Editing a nanobody against Arabidopsis TCHQD

The target is the glutathione S-transferase TCHQD from Arabidopsis thaliana: MQLYHHPYSIDSQRVRLALEEKGIDYTSYHVNPITGKHMDPSFFRMNPNAKLPVFRNGSHIILDTIEIIEYLERIAEVSSGIEDATFNREVVEWMRKIREWESKLFTLAHIPDNRRLYVSKFLRMVVIARMAESPDLASAYHRKLREAYDTEDKLKDPGALRRSKDHLLRLLDEVETKLEGTTYLAGNEFSMADVMLIPVLARLSLLDLEEEYISSRKNLAEYWALVRRRPSYKKVIGRYFNGWRKYATLVKTWMFVRVRSLLRKY

The starting binder is a nanobody: QVQLQESGGGLVQPGGSLRLSCAASGFTFSSYAMSWVRQAPGEGREWVSSISGSGGSTYYADSVKGRFTIARDNVKNTLYLLMDSLKSDDTAVYYCARDYRYSGYYDSYFDYWGQGTQVTVSS

Backbone model:
Amino acid sequence: MQLYHHPYSIDSQRVRLALEEKGIDYTSYHVNPITGKHMDPSFFRMNPNAKLPVFRNGSHIILDTIEIIEYLERIAEVSSGIEDATFNREVVEWMRKIREWESKLFTLAHIPDNRRLYVSKFLRMVVIARMAESPDLASAYHRKLREAYDTEDKLKDPGALRRSKDHLLRLLDEVETKLEGTTYLAGNEFSMADVMLIPVLARLSLLDLEEEYISSRKNLAEYWALVRRRPSYKKVIGRYFNGWRKYATLVKTWMFVRVRSLLRKY
Amino acid sequence: QVQLQESGGGLVQPGGSLRLSCAASGFTFSSYAMSWVRQAPGEGREWVSSISGSGGSTYYADSVKGRFTIARDNVKNTLYLLMDSLKSDDTAVYYCARDYRYSGYYDSYFDYWGQGTQVTVSS
């Protein structure tokens, strides 16, 4: 089993948490989307949406995060010899609800405009170069270019940003209420609903927003403290929240983008 | 309220073709896997085909593999079943079913069903 991901991608963290909690072995391949490596033709042919993560088991390629998690659930059920006709509906409903929040727009809105715009221009130039190099993929690269412009338009729209924030607040209020009665999101046992939520909370921590979104909610704050003690969290997320590791990743990525722009090697 | 309405059934000769449609409303269509299930007279329900929420993954029963094609249009909220090389044992009521999951790996997880459309293969 192979996973193409980045350690700071929310959806990558979701799939890695699921793999670790289930004790499933996999081969990890890091793909940094800020450097444009996810747009390389060989990777793009496997993943025409150029999104992370990409899960592979032999010839079976799965691109959707929830589809990957449900596949991993099925593998765990077959291995245990348990075939349950009643899949936990509350877990599935939580996973769907948490996915609906647009984390990309929210994250980009908290990055300084000059840095964000510089990287955005670099990535558009990478896509344009790939279109010229690989005519058979041109329509798919063109779609990615259009998506990049659509995202920039949304970042200029105060209404879109406000709706994303309001959506997150409603989601966290629902989570806060649920956690009054249960240890974890879908009950007193850890589930794939928690796997979907934890990277959202980790993103808020990464953006220095814990006080506003997490600490203000008593039950959510207790939950956040609890889940950070899990071995899966420490391996998948906690390891990469070391300030030195964050700083080194930022410097390496920025230098790569800067050098490639100066050399016109997109 | 969730609604599923099948159409496109009818009488065809062996070797013929039909396209079934299922119009979906009352839910976010693209967030759910969808399936076709059939029931021949006097028999139990038989899973035919499933498609994931995005349409990226499709699954077929061995009895229809290579002859039937499942598809979805998430803009029109419509599920399709293209049936080619029809045989007399394909005669059944065909139901559109919503899976409460996204991936559609198991046919026992259906929470909503349509009314069904009759397909009859006879010379």

The site is largely helical and highly charged. Target Glu67, Glu70, Arg74, Arg89 and Arg96 lie among the nonpolar Ile66, Phe87 and Val92, and the binder meets them mainly with its CDR3 loop. Numbering is sequential along each chain and follows no antibody scheme. All structures and binding effects here are computed, not measured.

Each mutant is made from, and compared with, the best design so far, called the incumbent. Edited residues belong to the binder, and the residues they touch belong to the target.

Q: What does Ser52→Gln/Tyr100→Trp/Tyr102→Asn do? Ser52 in CDR2 grazes Glu67. In CDR3, Tyr100 rests on Phe87, Arg89 and Val92, and Tyr102 on Asp64, Ile66, Glu67 and Arg99.

A: Predicted affinity decreases sharply, and no reliable bound structure emerges. Replacing the broad ring at 102 with a small amide may remove needed packing, though the edits cannot be separated.

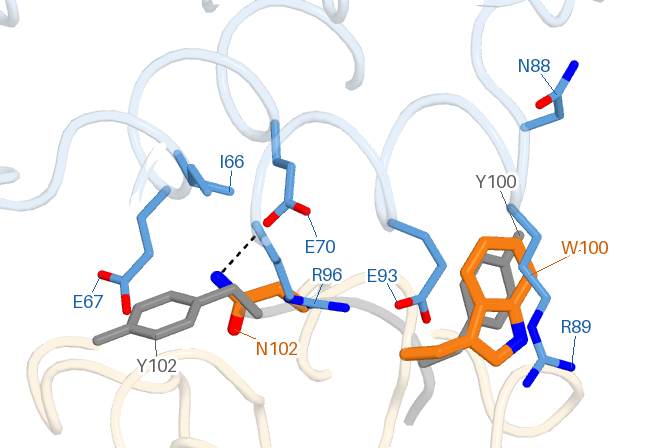
Tyr100→Trp/Tyr102→Asn, with old side chains in gray, new ones in orange and target residues, including Ile66 and Arg89, in blue. Each close-up shows one of several predicted models, with close polar atoms joined by dashes; only those that persist from model to model count as bonds in the text.

Q: What about Tyr102→Trp/Tyr105→Ser/Ser108→Glu, all in CDR3? Tyr102 covers the Ile66 patch, Tyr105 leans on Arg74, and Ser108 has no regular partner.

A: Predicted affinity again decreases greatly, leaving the binder's placement uncertain. Tryptophan may be too large at 102, or serine too small to cover Arg74.

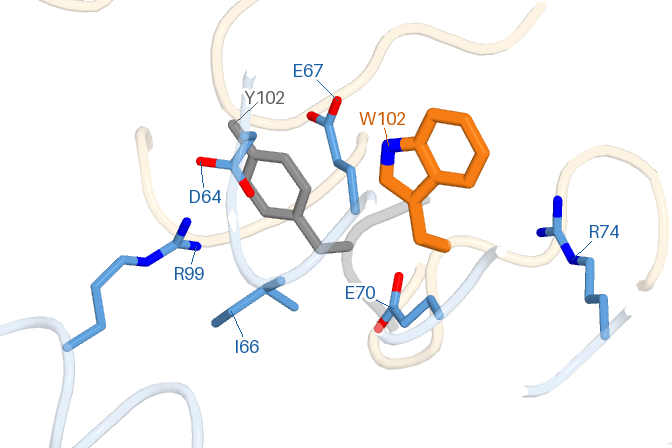
Tyr102→Trp beside target Asp64, Ile66, Glu67 and Arg99.

Q: How does Gly53→Ser/Tyr105→Trp/Asp107→Lys/Ser108→Pro/Tyr112→Ser fare? Gly53 is in CDR2 and the rest in CDR3. Only Tyr105 has a lasting contact, with Arg74.

A: Predicted affinity increases, and this mutant becomes the incumbent. Ser53 hydrogen-bonds to Glu67 through side chain and backbone, and the backbone of binder Ser54 joins in as Ser57 lets go. Trp105 spans Tyr71 and Arg74. Extra donors around the carboxylate and a wider ring could both contribute.

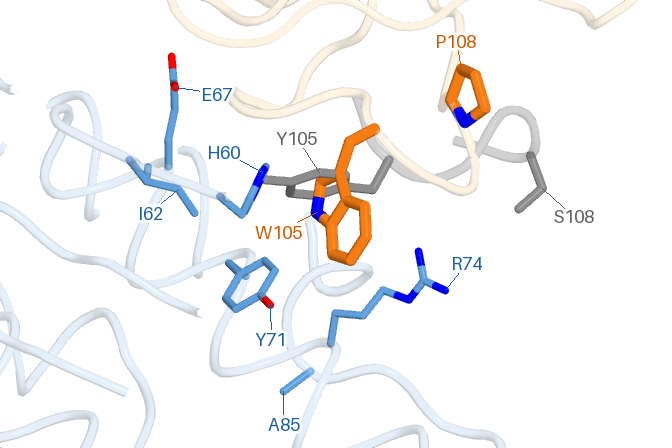
Tyr105→Trp/Ser108→Pro with target Glu67, Tyr71 and Arg74.

Q: What follows from Tyr100→Trp/Tyr102→Phe/Trp105→Tyr? Tyr100 lies on the Arg89 patch and bonds to the backbone of Phe87. Tyr102 now touches Ile66 and Arg96, while Trp105 covers Tyr71 and Arg74.

A: Predicted affinity is essentially unchanged, so the incumbent stays. Trp100 adds Asn88 and Phe102 reaches Val92 and Met95, but Tyr105 gives up Tyr71 and binder Ser53 loses its backbone bond to Glu67. Gains and losses may cancel.

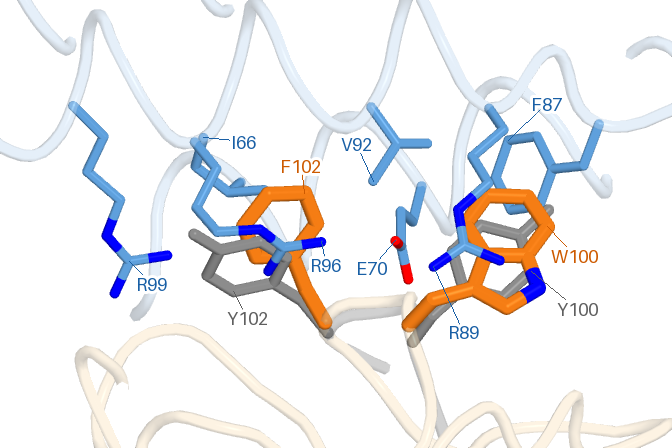
Tyr100→Trp/Tyr102→Phe among target Ile66, Arg89, Val92 and Arg96.

Q: And Ser54→His/Tyr100→Val? Ser54 hydrogen-bonds to Glu67, and Tyr100 sits against Phe87, Arg89 and Val92.

A: Predicted affinity probably decreases, and the edits are dropped. His54 reaches Asp64 but holds Glu67 only through its backbone, while Val100 falls short of Val92. Either the missing hydroxyl or the missing ring could be responsible.

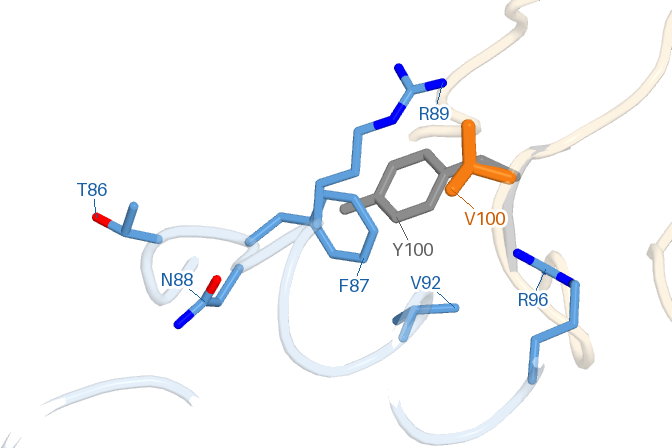
Tyr100→Val near target Phe87, Arg89 and Val92.

Q: What happens with Ser57→His/Tyr106→Trp? Ser57 in CDR2 brushes His60, and Tyr106 in CDR3 lies against Arg74.

A: There is a large decrease in predicted affinity. Both side chains grow, but without a dependable model of the complex, contacts cannot explain the loss.

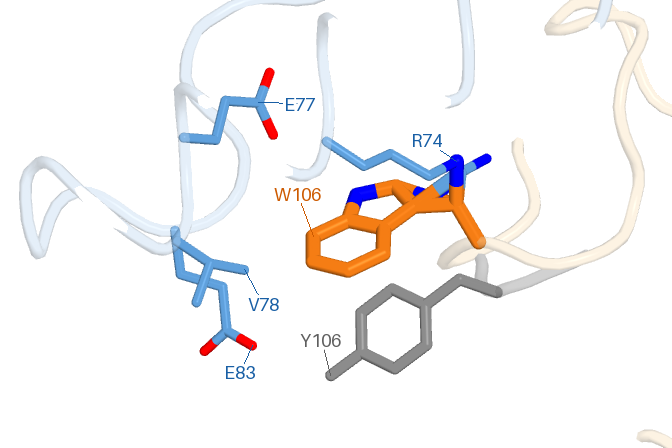
Tyr106→Trp near target Arg74, Glu77 and Val78.

Q: What does Tyr100→Trp/Tyr106→Trp/Tyr109→Asp bring? These tyrosines touch the Arg89 patch, Arg74 and Phe87, respectively.

A: Predicted affinity increases greatly, making this the incumbent. Trp100 covers Asn88, Arg89 and Val92, and Trp106 spans Glu70 and Arg74. Asp109 forms a salt bridge with Arg89, and binder Lys107 gains one with Glu77. Paired charges beside broad rings plausibly suit this surface. Both tryptophans also occur in earlier rejected mutants, so a failed combination need not condemn each of its edits.

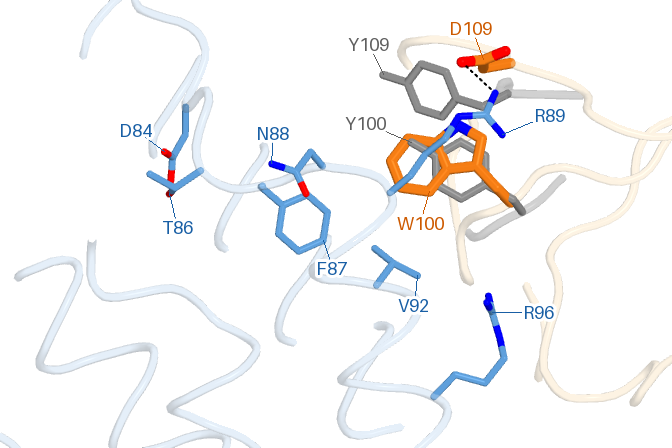
Tyr100→Trp/Tyr109→Asp with target Phe87, Asn88, Arg89 and Val92.

Q: How about Ser52→Tyr/Trp100→Gln? Ser52 now hydrogen-bonds to Glu67, and Trp100 lies across Asn88, Arg89 and Val92.

A: Predicted affinity decreases steeply, with no trustworthy binding arrangement. Tyrosine may crowd Glu67, and glutamine lacks the flat surface of the indole ring.

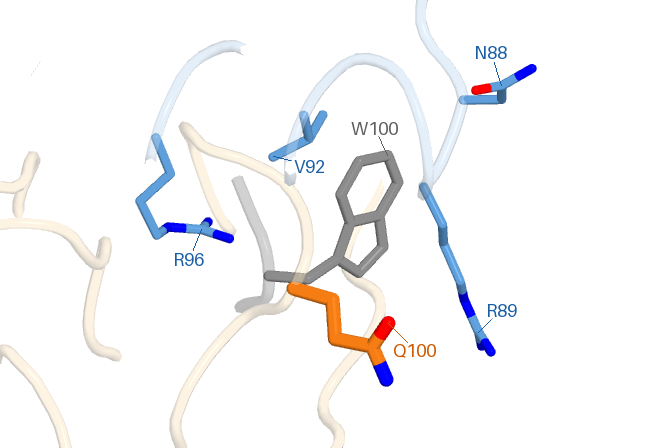
Trp100→Gln beside target Asn88, Arg89, Val92 and Arg96.

Q: What comes of Ser35→Asn/Lys107→Tyr? Ser35 in CDR1 has no regular partner, while Lys107 forms salt bridges with Glu77 and Glu83.

A: Predicted affinity decreases. Asn35 also lacks a partner, and Tyr107 only skims Arg74 and Glu77. The lost charge pairing is the likelier cause.

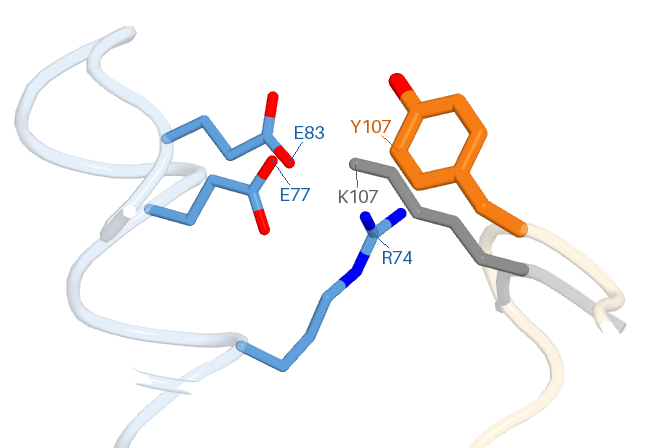
Lys107→Tyr with target Arg74, Glu77 and Glu83.

Q: What is the effect of Ser57→His/Trp105→Tyr? In this incumbent, neither old residue touches the target consistently.

A: The result is a decrease in predicted affinity. Yet His57 meets His60 and Ile62, and Tyr105 meets Glu70, Tyr71 and Arg74. Binder Lys107 loses its bridge to Glu77 and Ser52 its packing against Glu67, but the contacts give no clear explanation.

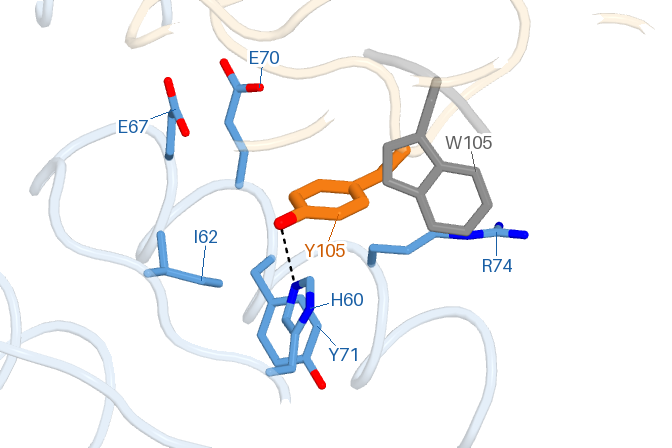
Trp105→Tyr among target His60, Glu70, Tyr71 and Arg74.

Q: Where does Tyr102→Phe/Gly104→Asn/Trp105→Tyr lead? Tyr102 rests on Ile66, Val92 and Arg96, Gly104 grazes Glu70, and Trp105 has no lasting partner.

A: Predicted affinity increases, and the mutant takes over as incumbent. Phe102 adds Arg99, Tyr105 settles against Glu70, Tyr71 and Arg74, and Asn104 makes no stable contact. Binder Thr28 and Ser103 gain hydrogen bonds to target Glu100 and Glu70. The previous mutant shares those bonds, Tyr105 and a broken Lys107 bridge to Glu77, so the difference may lie in Phe102, Asn104 or the absence of His57.

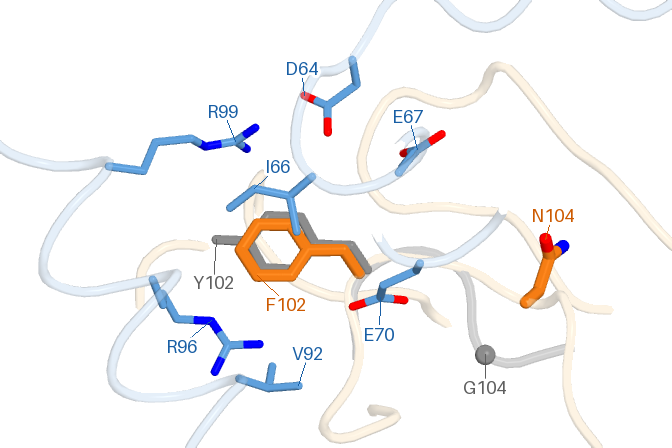
Tyr102→Phe/Gly104→Asn near target Ile66, Glu70, Val92 and Arg99.

Q: What does Tyr105→Asn/Trp106→Met do? Both rings lie on Glu70 and Arg74. Tyr105 also touches Tyr71, while Trp106 touches Glu73 and Phe87 and hydrogen-bonds to Glu77.

A: Predicted affinity decreases heavily. Both replacements still reach Arg74, and Met106 finds Val78, but the wider packing disappears and binder Ser53 releases Glu67. Binder Lys107 regains its salt bridges, which apparently cannot make up for the rings.

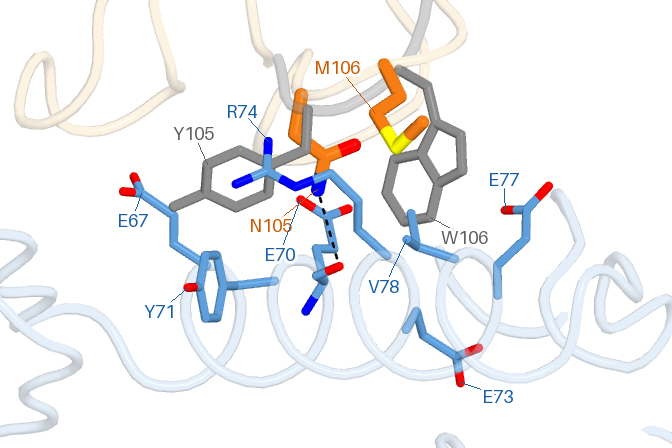
Tyr105→Asn/Trp106→Met with target Glu70, Tyr71, Arg74 and Glu77.

Q: How does Ser35→Asn/Phe102→Tyr/Asp109→Glu compare? Ser35 has no partner, Phe102 touches Ile66, Val92, Arg96 and Arg99, and Asp109 pairs with Arg89.

A: Predicted affinity holds about level, and the incumbent remains. Asn35 stays unpartnered, Tyr102 keeps most of the packing, and Glu109 keeps the salt bridge. Either ring and either acid seem tolerable.

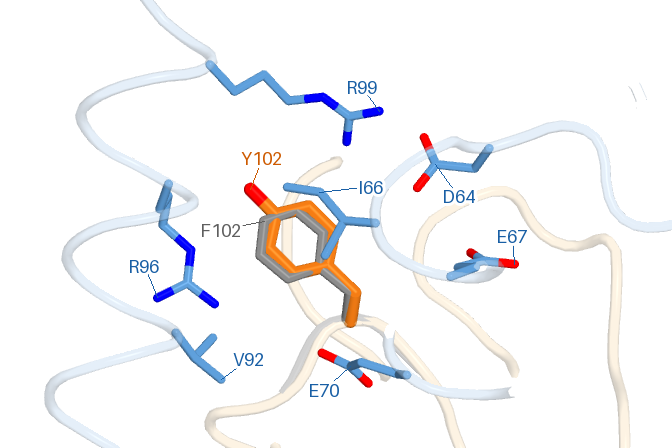
Phe102→Tyr beside target Ile66, Val92, Arg96 and Arg99.

Q: And Ser35→Asn/Ser57→Thr/Asp109→Glu? Neither serine has a regular contact, and Asp109 bridges to Arg89.

A: Predicted affinity hardly moves, so the edits are not kept. Thr57 brushes His60, and Glu109 only grazes Arg89. That bridge may be dispensable here, or a new hydrogen bond from binder Tyr105 to His60 may compensate.

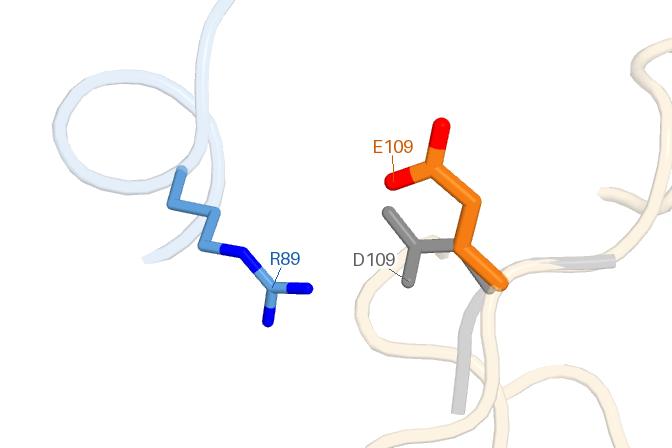
Asp109→Glu beside target Arg89.

The best design overall is the incumbent produced by Tyr102→Phe/Gly104→Asn/Trp105→Tyr: QVQLQESGGGLVQPGGSLRLSCAASGFTFSSYAMSWVRQAPGEGREWVSSISSSGGSTYYADSVKGRFTIARDNVKNTLYLLMDSLKSDDTAVYYCARDWRFSNYWKPDFDSWGQGTQVTVSS

Its predicted affinity is far above that of the start, and its interface is modelled with confidence. It carries Gly53→Ser/Tyr100→Trp/Tyr102→Phe/Gly104→Asn/Tyr106→Trp/Asp107→Lys/Ser108→Pro/Tyr109→Asp/Tyr112→Ser, with position 105 back to tyrosine.

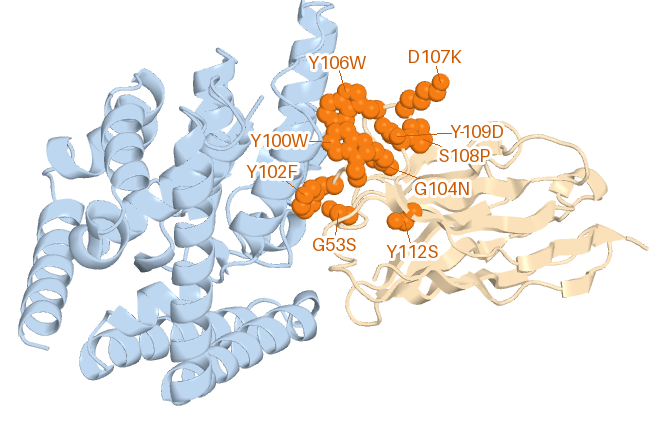
The final complex, with the target pale blue, the binder pale orange and side chains that differ from the start as orange spheres.

The predictions favor an aromatic CDR3 that covers this target's nonpolar patches and the long stems of its charged side chains. Binder Trp100 lies over target Arg89 and Val92, phenylalanine or tyrosine at 102 over Ile66 and Arg96, and Tyr105 and Trp106 around Glu70 and Arg74. Beside these rings, they favor small hydrogen-bond donors: binder serines 52 to 54 for Glu67, and Ser103 for Glu70. An acid at binder 109 suits Arg89, though its salt bridge may not be essential.

The predictions disfavor mutants that swap the rings at binder 100, 102, 105 or 106 for nonaromatic side chains, put bulk at 52 or histidine at 57, or replace Lys107 with tyrosine. Since every mutant combines edits, each of these preferences remains an inference.